# Reading an Antibody Interface on a DUF1937 Domain-Containing Protein

The target is a DUF1937 domain-containing protein, and the binder is an antibody Fv with one heavy and one light variable domain.

Target sequence: MLYWITYYTKKGLKMKIKFRDGLWYFAHPYTCKDEDGNYILGGEEANFRLCCYRAAQLIERGFVIYAPIAHTHPIHLSYPQFVGQSVHDMWYELDNAFIQSAGFTGIILAPLWETSKGCIAEKEMFEGLGREIRHFDYVLNLAQEKWND

Starting antibody, the first parent sequence: VH: EVQLQESGPSLVKPSQTLSLTCSVTGDSITRKLWSWIRKFPGNKLEYMGYINILGETNYHPSLKSRISITRDTSKNQHYLQLSSVTTEDTATYYCANNGLYYWGEGTLVTVSA VL: DIVLTQSPATLSVTPGDSVSLSCRASQSIDINLHWYQQKSHESPRLLIKYASILQSGIPSRFSGSGSGTDFTLSINSVETEDFGMYFCQQSFKNLYTFGGGTKLEIK

Predicted complex (target, then binder):
Amino acid sequence: MLYWITYYTKKGLKMKIKFRDGLWYFAHPYTCKDEDGNYILGGEEANFRLCCYRAAQLIERGFVIYAPIAHTHPIHLSYPQFVGQSVHDMWYELDNAFIQSAGFTGIILAPLWETSKGCIAEKEMFEGLGREIRHFDYVLNLAQEKWND
Amino acid sequence: EVQLQESGPSLVKPSQTLSLTCSVTGDSITRKLWSWIRKFPGNKLEYMGYINILGETNYHPSLKSRISITRDTSKNQHYLQLSSVTTEDTATYYCANNGLYYWGEGTLVTVSA
Amino acid sequence: DIVLTQSPATLSVTPGDSVSLSCRASQSIDINLHWYQQKSHESPRLLIKYASILQSGIPSRFSGSGSGTDFTLSINSVETEDFGMYFCQQSFKNLYTFGGGTKLEIK
């Protein structure tokens, strides 16, 4: 039996969320590089914030989502011992463990996922598991039409 | 580049088990999902099921009691078994990878007394 | 199961004609619809993925469009090598289904 979760905006509007079946992995670009391949200062923080905003949009449409960047970015920043290349390998293995163990229905790919090696690798893993592939813009538009009815 | 080839008997008697092998070259079978598809006379395609990178399987509900997809990673092969066949199982059988980009050549299996 | 209904079942044309093949899904599948060509005695060949993305090596006269429930494969100026069967396939659910096919044949 589906039920509604109610919350109120800062403007006092009553909002309802009806959660959908399934658990979704939200793959979002993280690193930013310029056209010469150099890391853009502050690009990871900008992508983190954008990922969280987009995750909130999915949650409002009733998707039960896990966004690995929203999980791992704050942990990384809060622990100064996390330095060097072995930390990147650790995050990769942590994300893989979630993908293989958590029973995700599928993956939702953020805009510009095709420019991200991480997103491409995650898509390939979900394909190898036989899970469902979705694209953020299409998911958001279809869900919005249903809610407005 | 990935190549797939089906092999097995072309004639199977009713009530027997149909057994097919898909041999894969150009990739490791543990890194991809592998599927079986069949095409009936009259050009109807049916997705039979798959084995994933973890060795877990998922089968079309109409076949669930009769189908088994397995693999042997040391031979880089995966296998289809379909038990208790009838003449309605006469079809061309294909193996394919994720996303169905690469298909084997297909093998016609006739179920006939 | 997600049912894919292809129409027409048979399409008879003269080389040089432009044609459209239809695939309708029994529920919304977003853009998770793919098109295949199968010629006599050959395996299916992927033409278009995710409704509109043309595969490498496929002639530009092929194109795809649609989202949700209604999808179209278009061939601009049919060539003699284009005759054969065309199938749509959904990947919205992890047990794929195929349409019944459209036979493109010479008039």

Every structure, contact and ranking here is computed, not measured in a laboratory. Residue numbers run sequentially along each chain.

## Both chains across the helix end and the neighboring strand

How should the variant with light-chain replacements D30L, N32M and F92R be ranked against the parent sequence in predicted binding? In the parent sequence, Asp30 in CDR-L1 forms a salt bridge with target Arg134 and packs against Tyr138 and Leu142. Asn32 only grazes Ile133 and Arg134. Phe92 in CDR-L3 packs on Arg134 and hydrogen-bonds to it through its own backbone.

Far below the parent sequence, which stays unchanged. The model finds no dependable placement for the variant, so no new contacts can be read. A likely factor is charge: the set removes an acid and adds a base beside a target arginine. The three effects can't be separated.

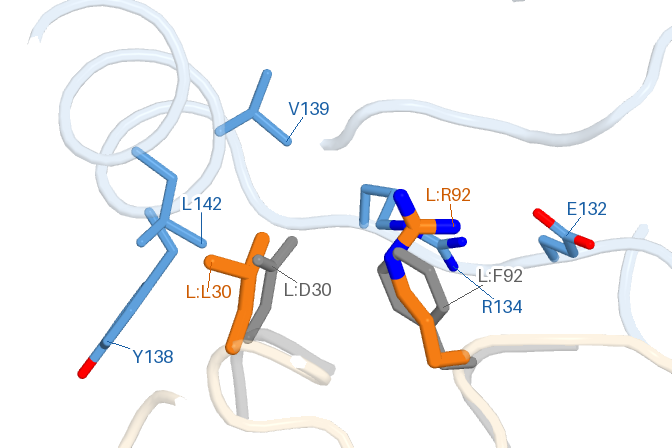
Close-up of light-chain D30L and F92R, with the variant laid onto the earlier design's pose; the old side chain is gray, the new one orange, and target Glu132, Arg134, Tyr138, Val139 and Leu142 are blue. Only one of the repeated predictions is pictured each time, with dashes for its possible hydrogen bonds; only those that persist from model to model count as bonds in the text.

Is the combination of heavy-chain E56D and N98E with light-chain N94V an upgrade? Glu56 in CDR-H2 sits loosely near target Arg131. Asn98 in CDR-H3 packs against Glu127, and light-chain Asn94 in CDR-L3 uses its side chain to hydrogen-bond to the backbone of Gly130.

No, a steep downgrade by prediction, and none of it is kept. The modelled complex is too uncertain to show what the new side chains touch. N98E sets an acid beside an acidic target residue, while N94V gives up a polar side chain; either could contribute.

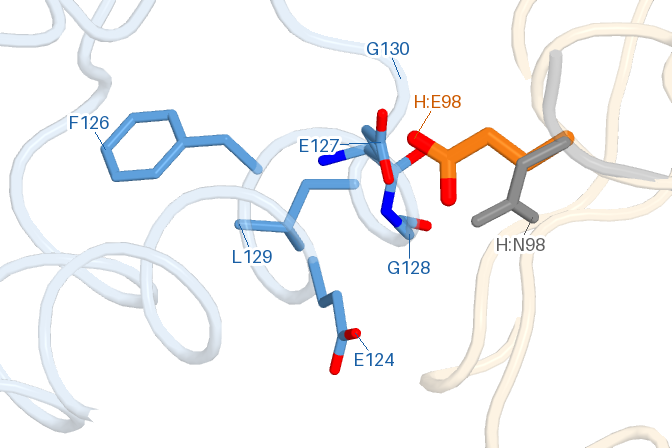
Close-up of heavy-chain N98E, with the variant laid onto the earlier design's pose; target Glu124, Phe126, Glu127, Gly128, Leu129 and Gly130 are drawn.

Does predicted binding rise after heavy-chain L33N and Y50R together with light-chain Y50W? Heavy-chain Leu33 in CDR-H1 packs on target Gly128, and heavy-chain Tyr50 in CDR-H2 packs on Gly130. Light-chain Tyr50, in CDR-L2, rests against His135.

No, it falls a long way, and the parent sequence stands. No trustworthy arrangement emerges, so the new contacts remain unknown. One plausible cost is the heavy-chain arginine, a positive charge introduced close to target Arg131, but the round doesn't isolate it.

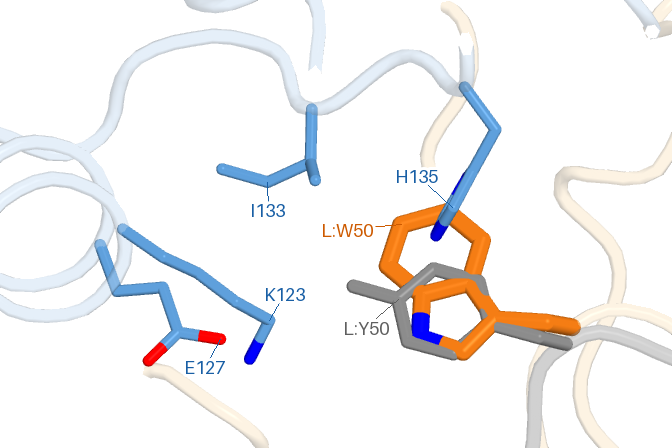
Close-up of light-chain Y50W, with the variant laid onto the earlier design's pose; target Lys123, Glu127, Ile133 and His135 are drawn.

## CDR-H1 and the loops around it

How should heavy-chain W34S be ranked against the parent sequence? Trp34 belongs to CDR-H1 but makes no lasting contact with the target.

Above it, by prediction, and Ser34 is carried forward. The serine makes no steady target contact either, so the contacts don't explain the gain. As the only replacement in the round, though, it owns the result.

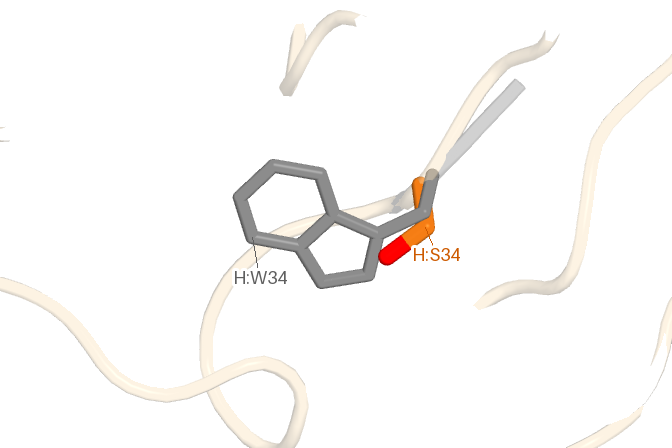
Close-up of heavy-chain W34S; no target residue is close enough to be drawn.

Is the set of heavy-chain L33T with light-chain S28L and F92W an upgrade? Leu33 still packs on target Gly128. Ser28 in CDR-L1 has no settled contact, and Phe92 both packs on Arg134 and bonds to it through its backbone.

No, a large predicted downgrade, so the parent sequence keeps its residues. The model can't place this variant with confidence. Threonine is smaller and more polar than leucine, which may weaken packing at position 33, yet the light-chain replacements could matter as much.

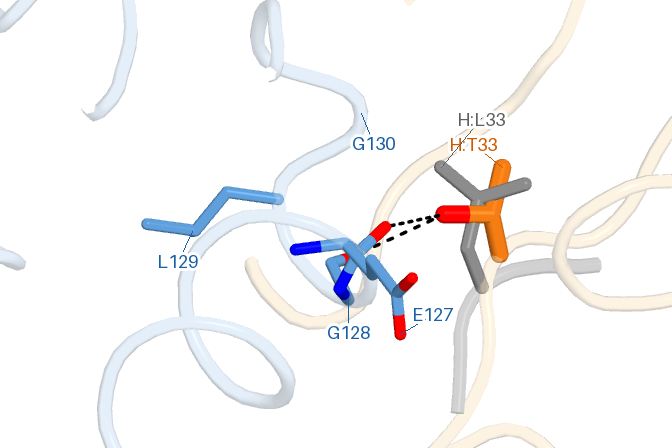
Close-up of heavy-chain L33T; target Glu127, Gly128, Leu129 and Gly130 are drawn.

Does predicted binding rise after heavy-chain R31K and N98E with light-chain N94V? Arg31 in CDR-H1 has no steady partner on the target. Asn98 packs on Glu127, and the side chain of Asn94 bonds to the backbone of Gly130.

No, it drops sharply, and nothing is carried forward. Once more the binding mode is unresolved. R31K preserves positive charge, whereas N98E again brings two acids together. That pairing is a reasonable suspect, but N98E has only been tried alongside N94V, so the two remain entangled.

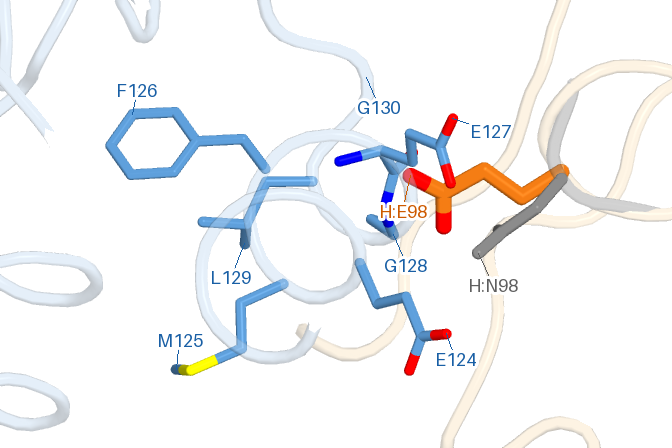
Close-up of heavy-chain N98E, with the variant laid onto the earlier design's pose; target Glu124, Met125, Phe126, Glu127, Gly128, Leu129 and Gly130 are drawn.

## Polar side chains in CDR-L1 and CDR-H2

How should light-chain D30N be ranked against the parent sequence? Asp30 now packs on target Tyr138, with Arg134 close by.

Far below it in the predictions, so Asp30 stays. The model offers no reliable pose for Asn30. Asparagine is nearly the same size as aspartate but carries no charge, so the likely loss is a negative charge near Arg134. Here a single replacement accounts for the whole drop.

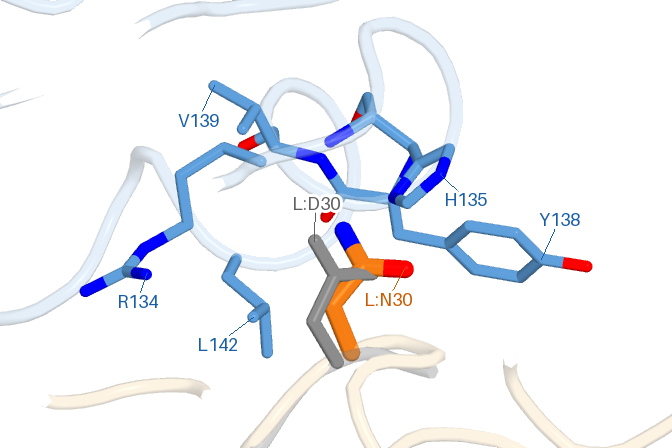
Close-up of light-chain D30N, with the variant laid onto the earlier design's pose; target Arg134, His135, Tyr138, Val139 and Leu142 are drawn.

Is heavy-chain N52D an upgrade? Asn52 in CDR-H2 packs on target Leu129, and its side chain hydrogen-bonds to that residue's backbone.

No, a severe downgrade as modelled, and Asn52 remains. The new contacts can't be read with confidence. The swap is close in size but turns a neutral amide into a negative charge, which probably suits this backbone contact less well. Again, the change stands alone.

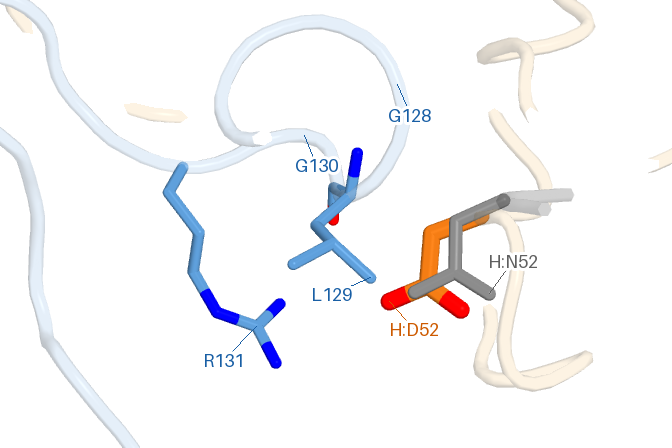
Close-up of heavy-chain N52D, with the variant laid onto the earlier design's pose; target Gly128, Leu129, Gly130 and Arg131 are drawn.

Does predicted binding rise after heavy-chain L33R with light-chain S28A and F92M? Leu33 packs on target Gly128, Ser28 lacks a steady contact, and Phe92 packs on Arg134 while its backbone bonds there too.

No, it falls far, and the parent sequence holds. This time the contacts are visible. Arg33 still packs on Gly128 and its side chain bonds to the backbone of Glu127; Ala28 lightly touches Tyr138; Met92 packs on Arg134 without the backbone bond. Heavy-chain Lys32 and light-chain Asp30 gain salt bridges, to Glu124 and Arg134. Against that, heavy-chain Tyr50 loses its bond to the backbone of Gly130, and Glu56 its salt bridge with Arg131. The contact list doesn't settle why the balance is so poor.

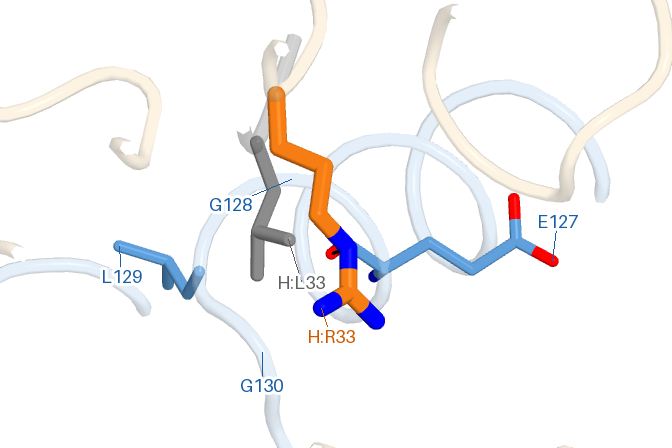
Close-up of heavy-chain L33R; target Glu127, Gly128, Leu129 and Gly130 are drawn.

## The CDR-H2 tip against the target's helices

How should the variant with heavy-chain I53F and Y101F and light-chain I31L be ranked against the parent sequence? Ile53 in CDR-H2 packs on target Gly128 and Leu129 and shares a backbone-to-backbone hydrogen bond with Gly128. Tyr101 in CDR-H3 brushes Lys123 and Glu127. Light-chain Ile31 packs on His135 and Tyr138.

Above it, by prediction, and all three replacements are carried forward. Phe53 keeps the old contacts and also packs on Gln100 and Met125. Phe101 brushes only Glu127, and Leu31 keeps only His135. The larger aromatic ring at position 53 probably helps by covering more of the helical surface, though the round doesn't prove which replacement matters.

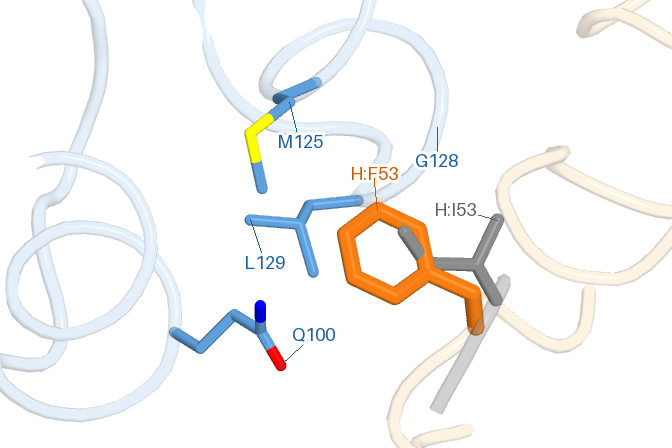
Close-up of heavy-chain I53F; target Gln100, Met125, Gly128 and Leu129 are drawn.

Is the set of heavy-chain S34W and F53I with light-chain L31S an upgrade? Ser34 touches nothing steadily on the target. Phe53 packs on Gln100, Met125, Gly128 and Leu129, and Leu31 packs on His135.

No, a large downgrade in the predictions, and the parent sequence is unchanged. The pose is too doubtful to interpret. Two of the replacements restore earlier residues, and isoleucine offers less surface than phenylalanine for the helices. Still, the three arrive together and share the result.

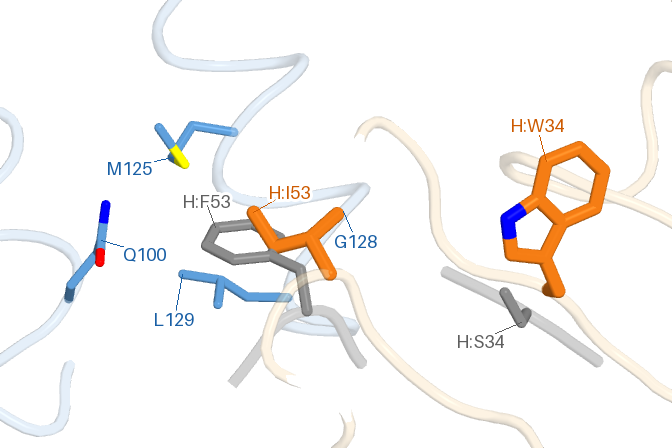
Close-up of heavy-chain F53I and S34W; target Gln100, Met125, Gly128 and Leu129 are drawn.

Does predicted binding rise after heavy-chain R31N and F53L with light-chain F92R? Arg31 skims Gln100, Met125 and Gly128. Phe53 has its four packing partners, and Phe92 packs on Arg134.

No, it falls, though less drastically than in the previous round, and the parent sequence remains. Leu53 keeps Gly128 and Leu129 but loses Gln100 and Met125. Arg92 gains a salt bridge with Glu132 while sitting near Arg134, a like charge. Lost packing at 53 and repulsion at 92 are both plausible costs.

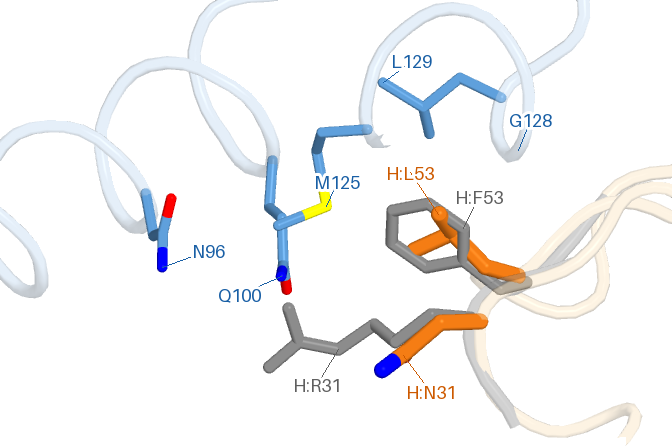
Close-up of heavy-chain F53L and R31N; target Asn96, Gln100, Met125, Gly128 and Leu129 are drawn.

## CDR-L1 and CDR-H1 at opposite sides of the site

How should heavy-chain E56D with light-chain S28T and D30Y be ranked against the parent sequence? Glu56 forms a salt bridge with target Arg131. Ser28 hydrogen-bonds to Tyr138. Asp30 packs on Arg134, His135 and Tyr138 and bonds to both the backbone and the side chain of His135.

Far below it, as predicted, with no replacement kept. No firm placement comes out of the model. Tyrosine at position 30 removes the negative charge near Arg134, a likely weakness, but the other two changes can't be cleared.

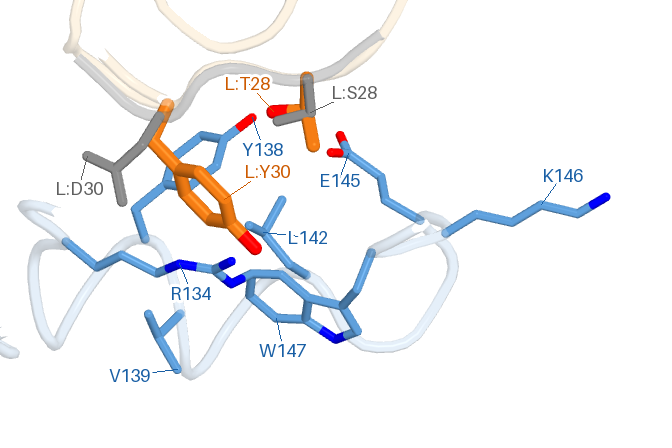
Close-up of light-chain D30Y and S28T, with the variant laid onto the earlier design's pose; target Arg134, Tyr138, Val139, Leu142, Glu145, Lys146 and Trp147 are drawn.

Is heavy-chain L33F with light-chain S28D and L31S an upgrade? Leu33 packs on target Gly128 and Gly130, Ser28 bonds to Tyr138, and Leu31 packs on His135.

Yes, a predicted upgrade, and all three enter the parent sequence. The whole pose shifts. Phe33 packs on Glu124, Glu127 and Gly128, and its backbone bonds to Glu124. Asp28 keeps Tyr138 and adds a salt bridge with Arg134; Ser31 merely brushes His135. Heavy-chain Arg31 now pairs with Glu93. Asn52 loses its Leu129 contacts, and Phe53 its backbone bond with Gly128. Opposite charges at Asp28 and Arg134 probably help, but the gain belongs to the set.

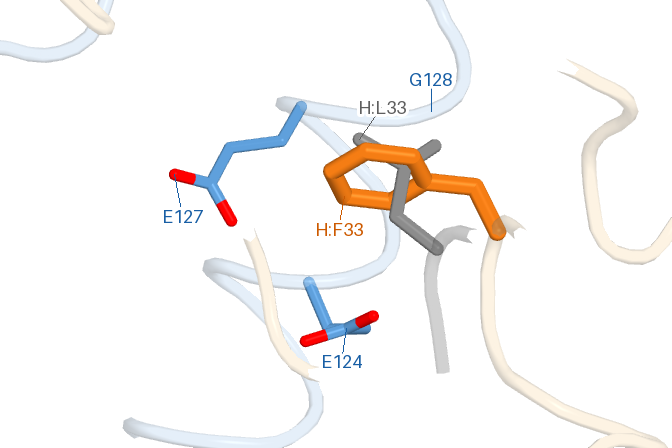
Close-up of heavy-chain L33F, with the old binder laid onto the new pose; target Glu124, Glu127 and Gly128 are drawn.

Does predicted binding rise after heavy-chain F33W and G99L with light-chain N94L? Phe33 has the contacts just described. Gly99 in CDR-H3 lies loosely by Glu124, and Asn94 shares a backbone-to-backbone bond with Gly130.

No, it falls heavily, and the parent sequence stays. Trp33 packs on the same three residues but lacks the backbone bond to Glu124. Leu99 grazes Lys123 and Glu127. Leu94 packs on Gly128 and Gly130 without the former backbone bond. Heavy-chain Tyr50 also loses Gly128. The bulkier side chains may disturb a close fit, though no single one can be blamed.

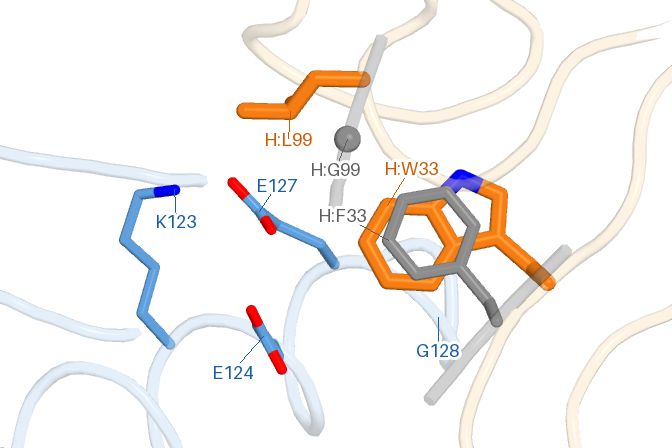
Close-up of heavy-chain F33W and G99L; target Lys123, Glu124, Glu127 and Gly128 are drawn.

## The assembled interface

The best design overall is the parent sequence left standing after these rounds, predicted to be far better than the starting antibody. It carries heavy-chain L33F, W34S, I53F and Y101F, and light-chain S28D and I31S.

Final sequence: VH: EVQLQESGPSLVKPSQTLSLTCSVTGDSITRKFSSWIRKFPGNKLEYMGYINFLGETNYHPSLKSRISITRDTSKNQHYLQLSSVTTEDTATYYCANNGLFYWGEGTLVTVSA VL: DIVLTQSPATLSVTPGDSVSLSCRASQDIDSNLHWYQQKSHESPRLLIKYASILQSGIPSRFSGSGSGTDFTLSINSVETEDFGMYFCQQSFKNLYTFGGGTKLEIK

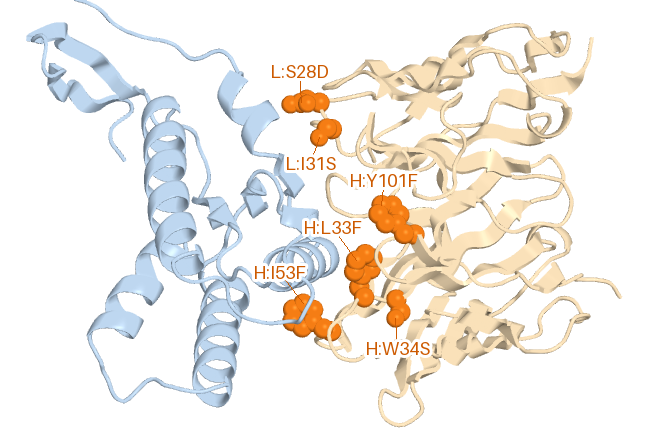
The whole final complex, with the target pale blue, the binder pale orange, and the side chains that differ from the start shown as orange spheres.

## What this target wants from a binder

The predictions favor a heavy chain that lays aromatic side chains on the target's helices. Phe53 covers Gln100, Met125 and Leu129; isoleucine and leucine there appear only in sets that lose ground to it. Phe33 packs on Glu124, Glu127 and Gly128, while asparagine, threonine, arginine and tryptophan all sit in losing sets. Asn52 should stay: aspartate fails there on its own. Basic residues at heavy-chain 31 and 32 suit Glu93 and Glu124, and an acid at position 98, near Glu127, looks unwise, though it was tested only in company.

The light chain does best with acids facing Arg134. Asp30 has the firmest support, since asparagine alone undoes the prediction; Asp28 appears to help but arrives with other changes. Phe92 packs along Glu132, Ile133 and Arg134, and arginine, tryptophan and methionine there all belong to losing sets. Asn94 is worth keeping beside Gly130, as valine and leucine fare no better, again in combination. Position 31 seems more forgiving, with leucine and serine each present in an improving set.

Ser34 is a reminder that a residue without target contacts can still change the prediction. Overall, the predictions favor aromatic packing on the helices, negative charge at Arg134 and neutral polar side chains near the Gly128 to Gly130 backbone, and they count against swapping several contact residues at once.